Engineer: The target is a Roadblock/LAMTOR2 domain-containing protein from Hasllibacter halocynthiae. Its site asks a binder to satisfy the backbone hydrogen bonds of an exposed strand while covering the greasy side chains beside it. The starting binder has 84 residues.

Target: MVTEILDGLVGAHPICRVAAYADLSAGMVLVARGEGLPPRERLDALCAEGALILGGVPGPDAPGGTPGGTPEVALLQAPDGLRVALRDPDVPEEALLCLCAPGAQAGGIEALLAAAARGLARIGGRDAP

Starting binder: MRLVVAKRFVDGEGNEYFLFVYLEGEPDPEKLDNRVIERFEEDASELMQKYLHPDADADTKRRVIRKVLRRFLELYQEYQEELQ

Predicted starting complex, target first:
Amino acid sequence: MVTEILDGLVGAHPICRVAAYADLSAGMVLVARGEGLPPRERLDALCAEGALILGGVPGPDAPGGTPGGTPEVALLQAPDGLRVALRDPDVPEEALLCLCAPGAQAGGIEALLAAAARGLARIGGRDAP
Amino acid sequence: MRLVVAKRFVDGEGNEYFLFVYLEGEPDPEKLDNRVIERFEEDASELMQKYLHPDADADTKRRVIRKVLRRFLELYQEYQEELQ
């Protein structure tokens, strides 16, 4: 089921080159799908980036800690592509990660985020009847 | 890597949603023109006022967040194109 959900993200969303489900606390991608998967070293880096951008920040508006508020969704825009990270609300140390190609990602991001959130709900055990 | 957007959204049921955007690479994130951020903040506020009613459900709130993220990427892309 997880692999089918990830395949669906990559297959339906041209901006999404890699979709992965990861354990952020272990630093470990559990499952990854995509055309021309990156080597393990790159998947580990994607997981580390996900842990960083979902880890939260200290700040005056952050509720509750160090790092401060913890986002449900975070983006990292970099020259080699856009990273999208969504925290699993049922298993907070786990996340759905997408590596998007560089370029004009704005046109596809809303649809990708919506589909990723639905896929994550299914992975986390929240059934969509 | 520089955090350039940190937004907190509260729905009508009091649930909090956070959204972060980070930049890395060129143009240097430390040199991002403040007018880009100001324009984004205006557009995000307008989207929230237009769609984020106090009695909106969680799905509506998440849809608004996705629109805000798309708007940031649009403005950032325009900014990068103007630098070239």

How do they fit together?

Analyst: All structures and outcomes here are a model's predictions, plausible but unverified by measurement. The binder's second strand pairs with the target's strand from Glu72 to Gln77. Its second helix covers target Leu75, Leu82, Ile109 and Leu113, and forms salt bridges with target Glu110.

Engineer: Does the E26Q variant show enhanced affinity over the starting design?

Analyst: No, predicted affinity is greatly diminished. Binder Glu26 sits in a loop, just grazing target Pro79. Glutamine keeps its shape but drops the charge, and the binder can no longer be placed reliably. So faint a contact does not explain the loss.

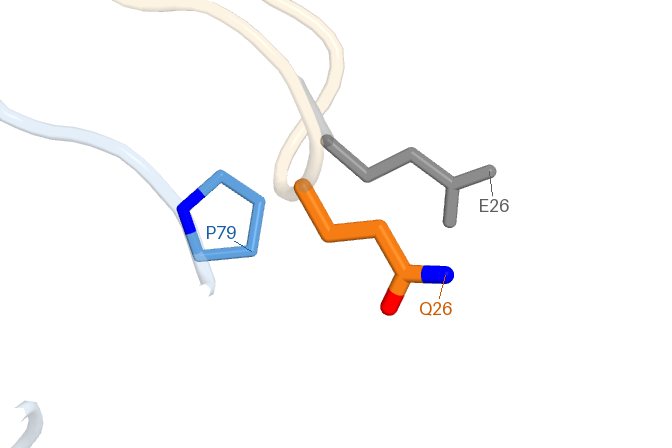
E26Q overlaid on the earlier pose near target Pro79, with the old side chain gray, the new one orange and target residues blue. Throughout, dashed lines are the polar contacts of just the one model drawn; only those that persist from model to model count as bonds in the text.

Engineer: Does E26L give the target a stronger partner?

Analyst: No, a much weaker one is predicted. Leucine could in principle suit target Pro79, but no dependable complex emerges. Since polar and greasy replacements both fail, the negative charge in this binder loop may matter.

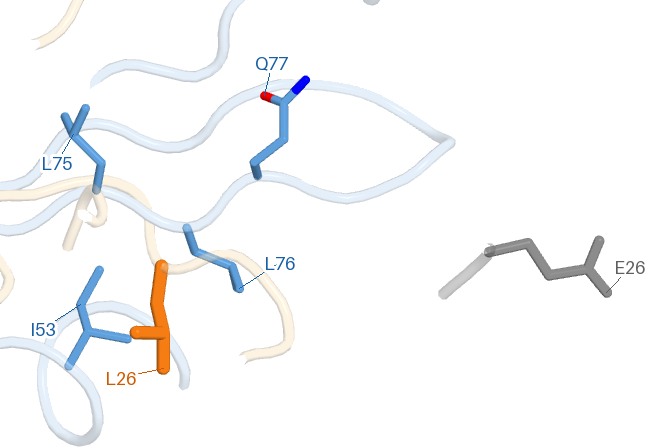
E26L overlaid on the earlier pose, with target Ile53, Leu76 and Gln77.

Engineer: Should L73R with E74L be considered a gain-of-binding variant?

Analyst: No, it is predicted to lose binding heavily. In the binder's second helix, Leu73 nestles among target Leu75, Leu82, Ala106 and Ile109, while Glu74 rests against target Ala106. The variant's placement is uncertain. Putting arginine's charge into that hydrophobic patch is a likely cost, though the substitutions cannot be separated.

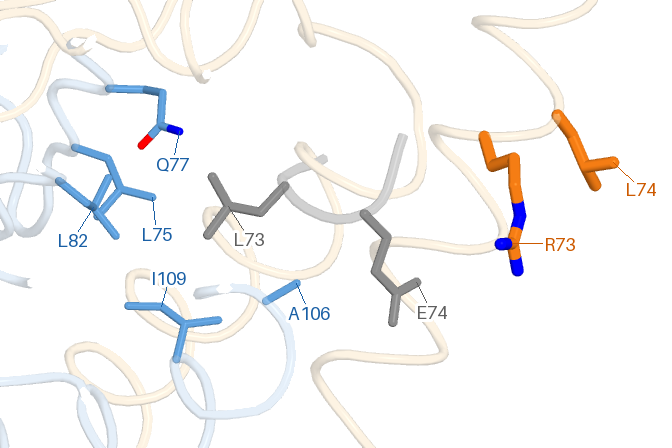
L73R and E74L overlaid on the earlier pose, with target Leu82, Ala106 and Ile109.

Engineer: Does Y22W with R63P enhance affinity?

Analyst: No, modelled affinity falls sharply, with no clear docking. Binder Tyr22, in the pairing strand, lies against target Ile53 and Leu76 and makes backbone hydrogen bonds with target Leu75 and Gln77. Binder Arg63 has no lasting contact. Tryptophan may crowd the strand, or proline may disrupt the second helix.

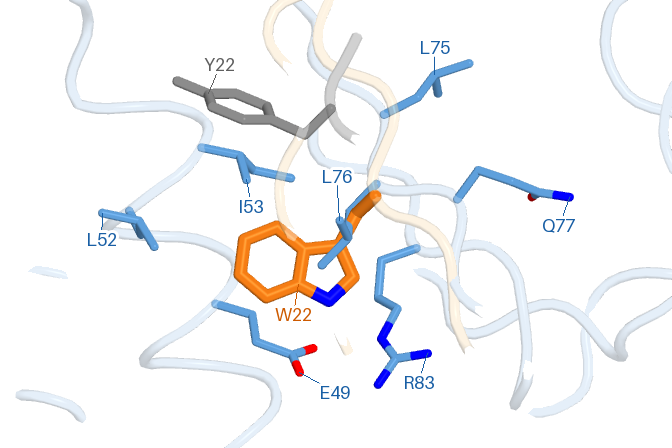
Y22W overlaid on the earlier pose, with target Ile53, Leu75, Leu76 and Gln77.

Engineer: Does L73F make a stronger partner?

Analyst: No, a far weaker one in the model. Phenylalanine keeps this helix position hydrophobic, yet the binder finds no convincing fit. The patch around target Leu82 and Ile109 may suit leucine's shape better than a larger, flat ring.

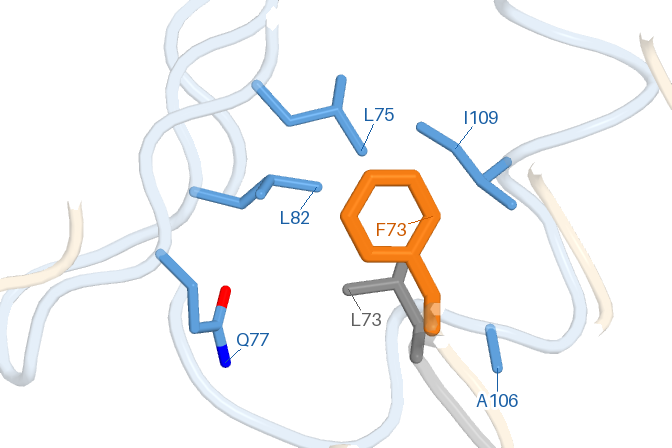
L73F overlaid on the earlier pose, with target Leu75, Leu82 and Ile109.

Engineer: Is E24T with E74L a gain-of-binding variant?

Analyst: No, computed binding drops steeply, and the new contacts are unresolved. Binder Glu24 pairs its backbone with target Gln77, and binder Glu74 meets target Ala106. Threonine normally suits a strand and could keep that pairing, so lost negative charge at either position may be responsible.

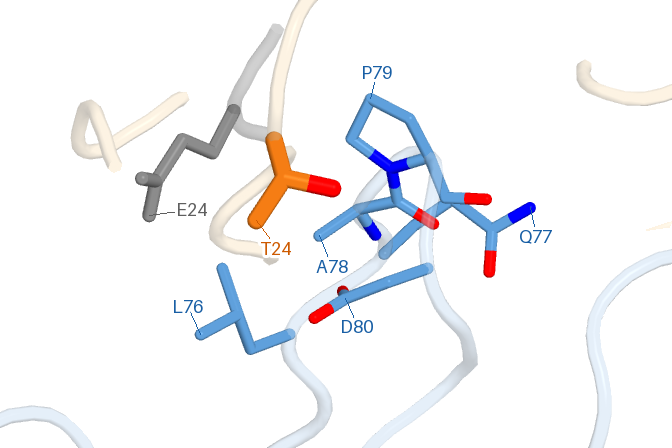
E24T overlaid on the earlier pose, with target Gln77, Ala78 and Pro79.

Engineer: Does I65A with K67T show enhanced affinity?

Analyst: No, predicted affinity is much diminished, and no trustworthy arrangement appears. On the binder's second helix, Ile65 brushes target Val73 and Lys67 forms a salt bridge with target Glu110. Threonine cannot supply that charge, and alanine removes bulk that may support the binder's fold. Either could contribute.

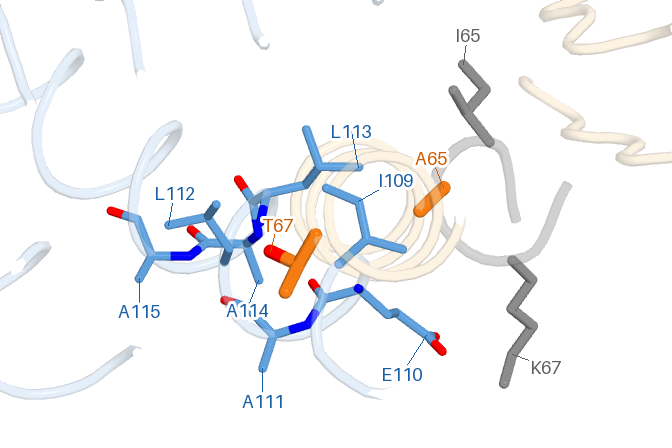
I65A and K67T overlaid on the earlier pose, with target Glu110 and Leu113.

Engineer: Does Y22F with E26V give the target a stronger partner?

Analyst: No, a much weaker one is expected, with no settled position. Phenylalanine retains the ring that meets target Ile53 and Leu76, losing only the hydroxyl. Valine removes the charge of binder Glu26, which fits the earlier losses in that loop, although Y22F may also cost something.

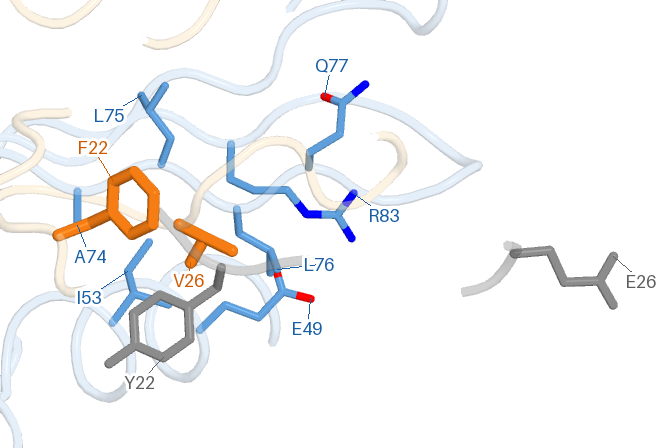
Y22F and E26V overlaid on the earlier pose, with target Ile53 and Leu76.

Engineer: Should Y17R count as a gain-of-binding variant?

Analyst: No, it suffers a large predicted loss. Binder Tyr17, in the pairing strand, only skims target Glu72. Arginine might seem a natural match for that acid, but no reliable complex supports a salt bridge. The ring may instead help hold the binder's own sheet.

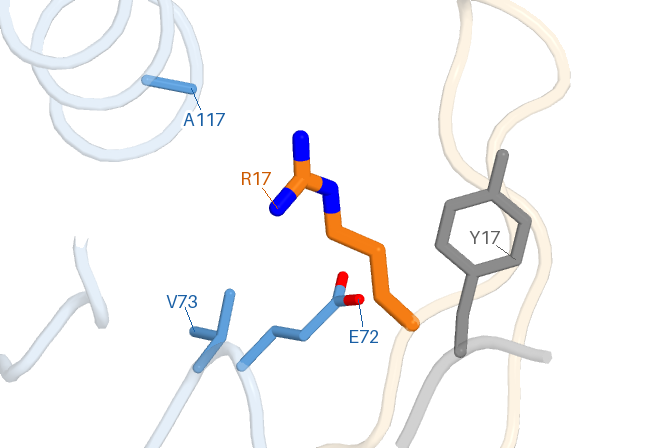
Y17R, with target Glu72, Val73 and Ala117.

Engineer: Does V21M enhance affinity?

Analyst: No, computed affinity is greatly diminished, and the docking becomes uncertain. Binder Val21 sits against target Leu75 within the paired strand. Short, branched valine favors strands, whereas longer, flexible methionine may not fit there. The starting sequence remains the working design.

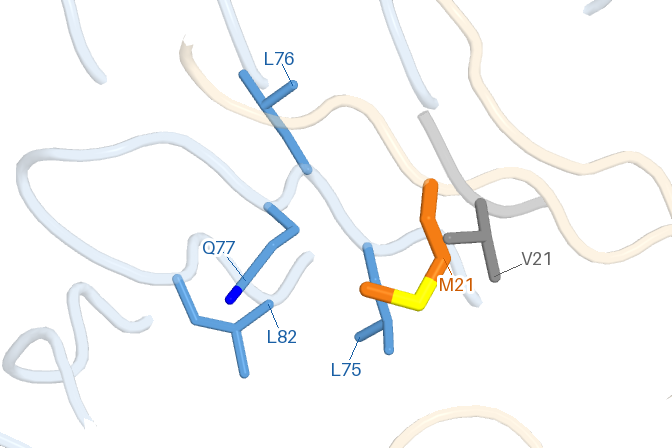
V21M overlaid on the earlier pose, with target Leu75 and Leu82.

Engineer: Does F18Y give the target a stronger partner?

Analyst: Yes, a much stronger one is predicted. Binder Phe18, in the pairing strand, touches target Pro71 and shares a backbone hydrogen bond with target Glu72. Tyrosine keeps these and also reaches Thr66, Gly69 and Thr70 in the target's loop. Farther along, binder Glu24 gains contact with target Ala78.

A hydroxyl-tipped ring plausibly suits a loop rich in threonine and accessible backbone, though no new hydrogen bond is evident. F18Y joins the working design.

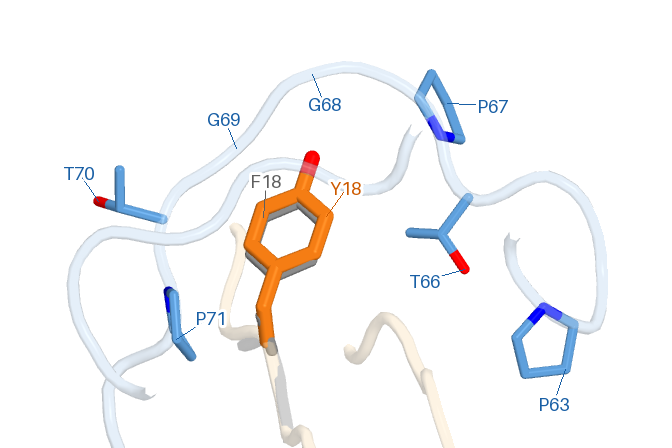
F18Y, with target Thr66, Gly69, Thr70 and Pro71.

Engineer: Is V10E with L19V a gain-of-binding variant over that working design?

Analyst: Yes, it gains a great deal of predicted binding. Binder position 10, in the first strand, has no persistent target contact as either valine or glutamate. In the pairing strand, Leu19 hardly reaches target Val73, whereas Val19 sits against it, and binder Leu69 gives up its own contact there.

Valine may seat the strand better, but an indirect benefit from V10E cannot be excluded. Both substitutions are carried forward with F18Y.

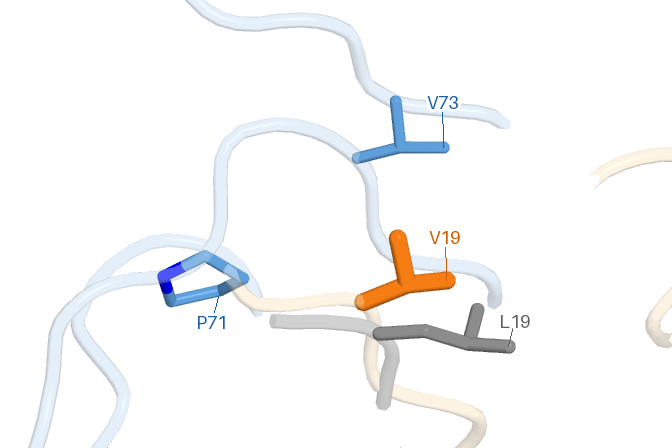
L19V, with target Pro71 and Val73.

Engineer: Does R63E with L73N enhance affinity over the updated working design?

Analyst: No, modelled affinity is severely diminished, leaving no credible placement. Binder Arg63 lightly touches target Glu110, and binder Leu73 covers target Leu82, Ala106 and Ile109. Glutamate could repel the target's acid, while polar asparagine would cover the greasy patch poorly. Their shares of the loss are unknown.

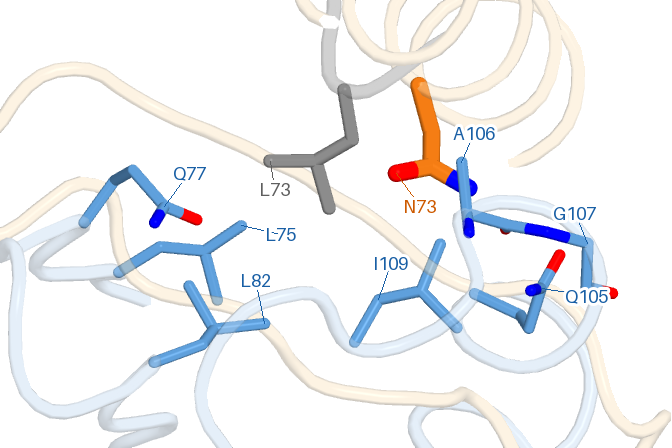
L73N overlaid on the earlier pose, with target Leu82, Ala106 and Ile109.

Engineer: Does L23Y make a stronger partner?

Analyst: No, a far weaker one is computed. Leucine and tyrosine at this binder strand position both lean on target Gln77, and the variant adds a contact between binder Ala6 and target Pro67. These contacts do not account for the decline.

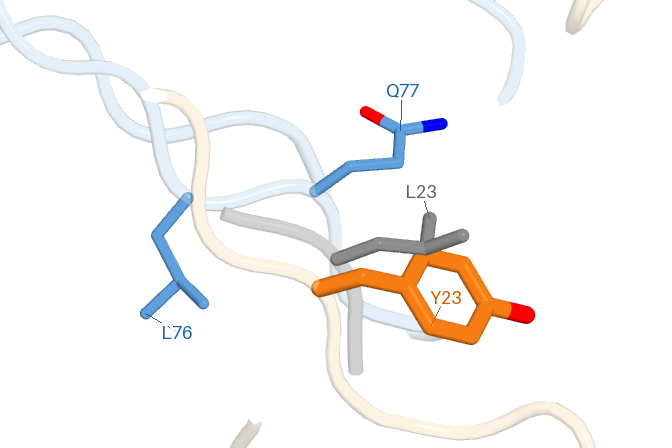
L23Y, with target Leu76 and Gln77.

Engineer: Should E24Y with R63L be considered a gain-of-binding variant?

Analyst: No, predicted binding falls a long way, and the complex is poorly defined. Binder Glu24 pairs with the backbone of target Gln77 and touches target Ala78, while binder Arg63 grazes target Glu110. A bulky ring might disturb that end of the pairing, or either lost charge might matter.

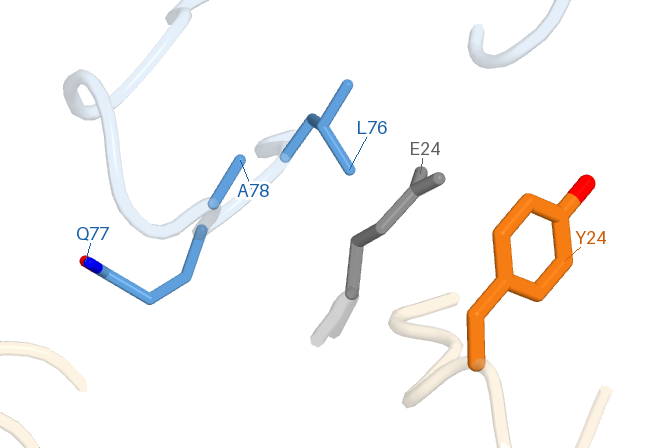
E24Y overlaid on the earlier pose, with target Leu76, Gln77 and Ala78.

Engineer: Does K67G with L73K show enhanced affinity?

Analyst: No, expected affinity is greatly diminished, with no dependable docking. Glycine cannot replace binder Lys67 in its salt bridge to target Glu110, and it tends to loosen helices. Lysine at binder position 73 would bring charge against target Leu82 and Ile109. Both are plausible liabilities.

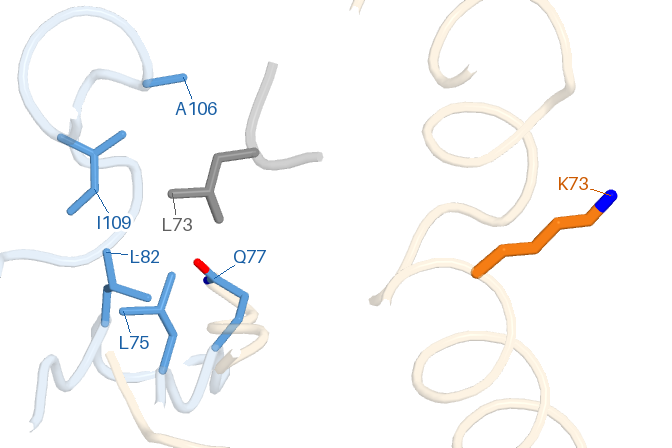
L73K overlaid on the earlier pose, with target Leu82, Ala106 and Ile109.

Engineer: Does R66F give the target a stronger partner?

Analyst: No, a weaker one is predicted, though the drop is milder than the earlier ones. Binder Arg66, in the second helix, lies across target Leu113 and Ala114. Phenylalanine keeps these and adds target Ala117, and binder Ala6 gains a backbone hydrogen bond to target Thr66. However, binder Arg62 loses its salt bridge with target Glu72, which may outweigh the extra hydrophobic contact.

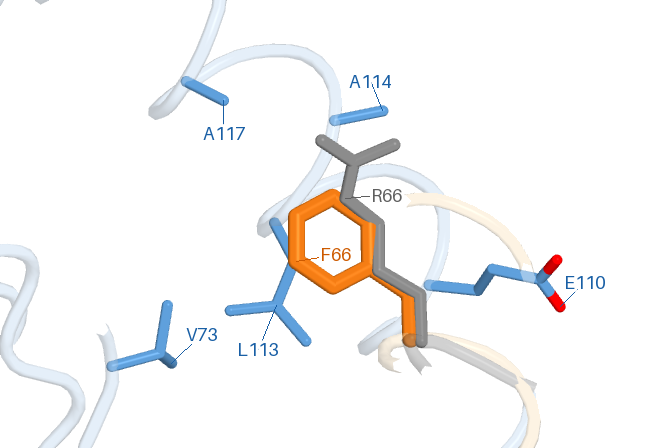
R66F, with target Leu113, Ala114 and Ala117.

Engineer: Is L73F a gain-of-binding variant in the current working design?

Analyst: No, it loses heavily in modelled binding. The ring keeps leucine's contacts with target Leu82, Ala106 and Ile109 and adds target Leu75 and Gln77. Binder Tyr18 also gains a backbone hydrogen bond with target Val73. But binder Lys67 loses its salt bridge to target Glu110, and binder Arg70 shifts from target Ile109 to Ala106. The larger ring seems to fit only by disturbing its helix neighbors.

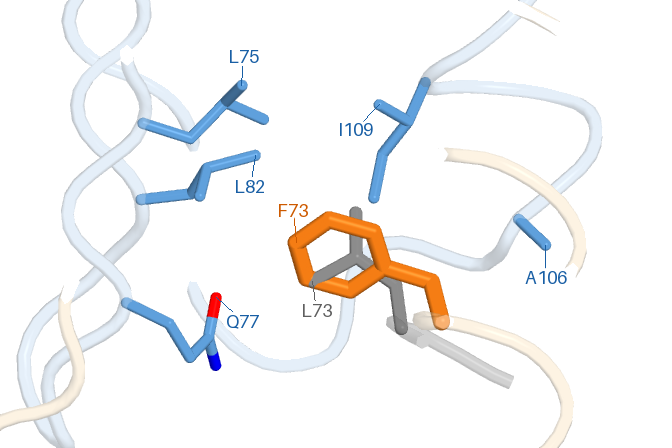
L73F, with target Leu75, Gln77, Leu82, Ala106 and Ile109.

Engineer: Does L69I with R70V enhance affinity?

Analyst: No, predicted affinity is much diminished. Binder Ile69 meets target Leu75 and Leu113, as leucine does. Binder Val70 touches target Ala106 and Glu110, but lacks arginine's salt bridge to that acid and its contact with target Ile109. Binder Leu73 also slips off target Leu82 and Ala106. The missing charge may be costly, and both new side chains branch near the backbone, which helices tolerate poorly.

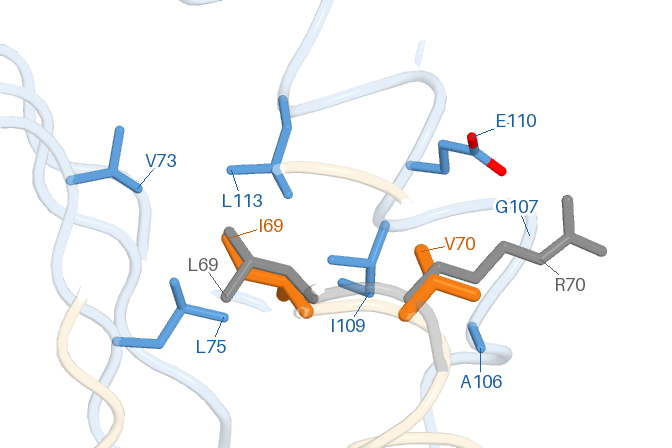
L69I and R70V, with target Leu75, Ala106, Ile109, Glu110 and Leu113.

Engineer: Which design comes out best overall?

Analyst: The one carrying V10E, F18Y and L19V. It is predicted to bind far better than the start, and its interface is modelled with confidence.

Final binder: MRLVVAKRFEDGEGNEYYVFVYLEGEPDPEKLDNRVIERFEEDASELMQKYLHPDADADTKRRVIRKVLRRFLELYQEYQEELQ

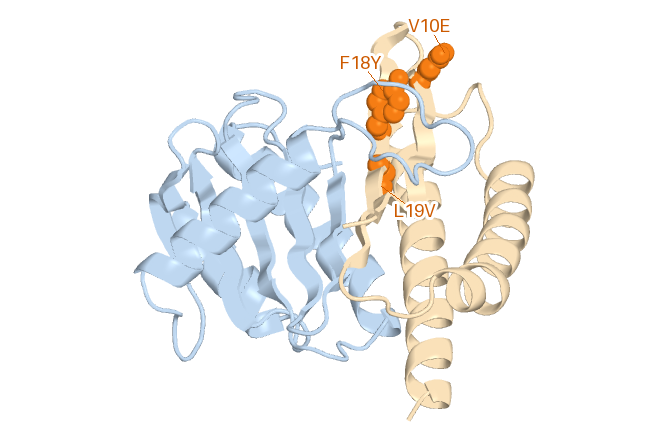
The final complex, with the target pale blue, the binder pale orange and the V10E, F18Y and L19V side chains as orange spheres.

Engineer: What does this target want from a binder?

Analyst: The predictions favor a strand whose backbone pairs with the target through binder Tyr18, Phe20, Tyr22 and Glu24. Along it, they favor tyrosine at 18 to reach the target's loop, aromatic rings at 20 and 22, and compact valines at 19 and 21 against target Val73 and Leu75. The evidence for binder Val19 comes only together with Glu10.

On the binder's helix, they favor leucines at 69 and 73 over the hydrophobic patch, flanked by long, positive side chains: Lys67 and Arg70 for target Glu110, Arg62 for target Glu72, and Arg66 across target Leu113 and Ala114.

They disfavor phenylalanine at binder position 73 and, judging from combined substitutions, polar or charged residues there and removal of the helix's salt bridges. They also argue for keeping binder Tyr17, Leu23 and Glu26, despite their modest contacts. Added bulk calls for caution, since a larger ring can touch more of the target and still lower predicted binding.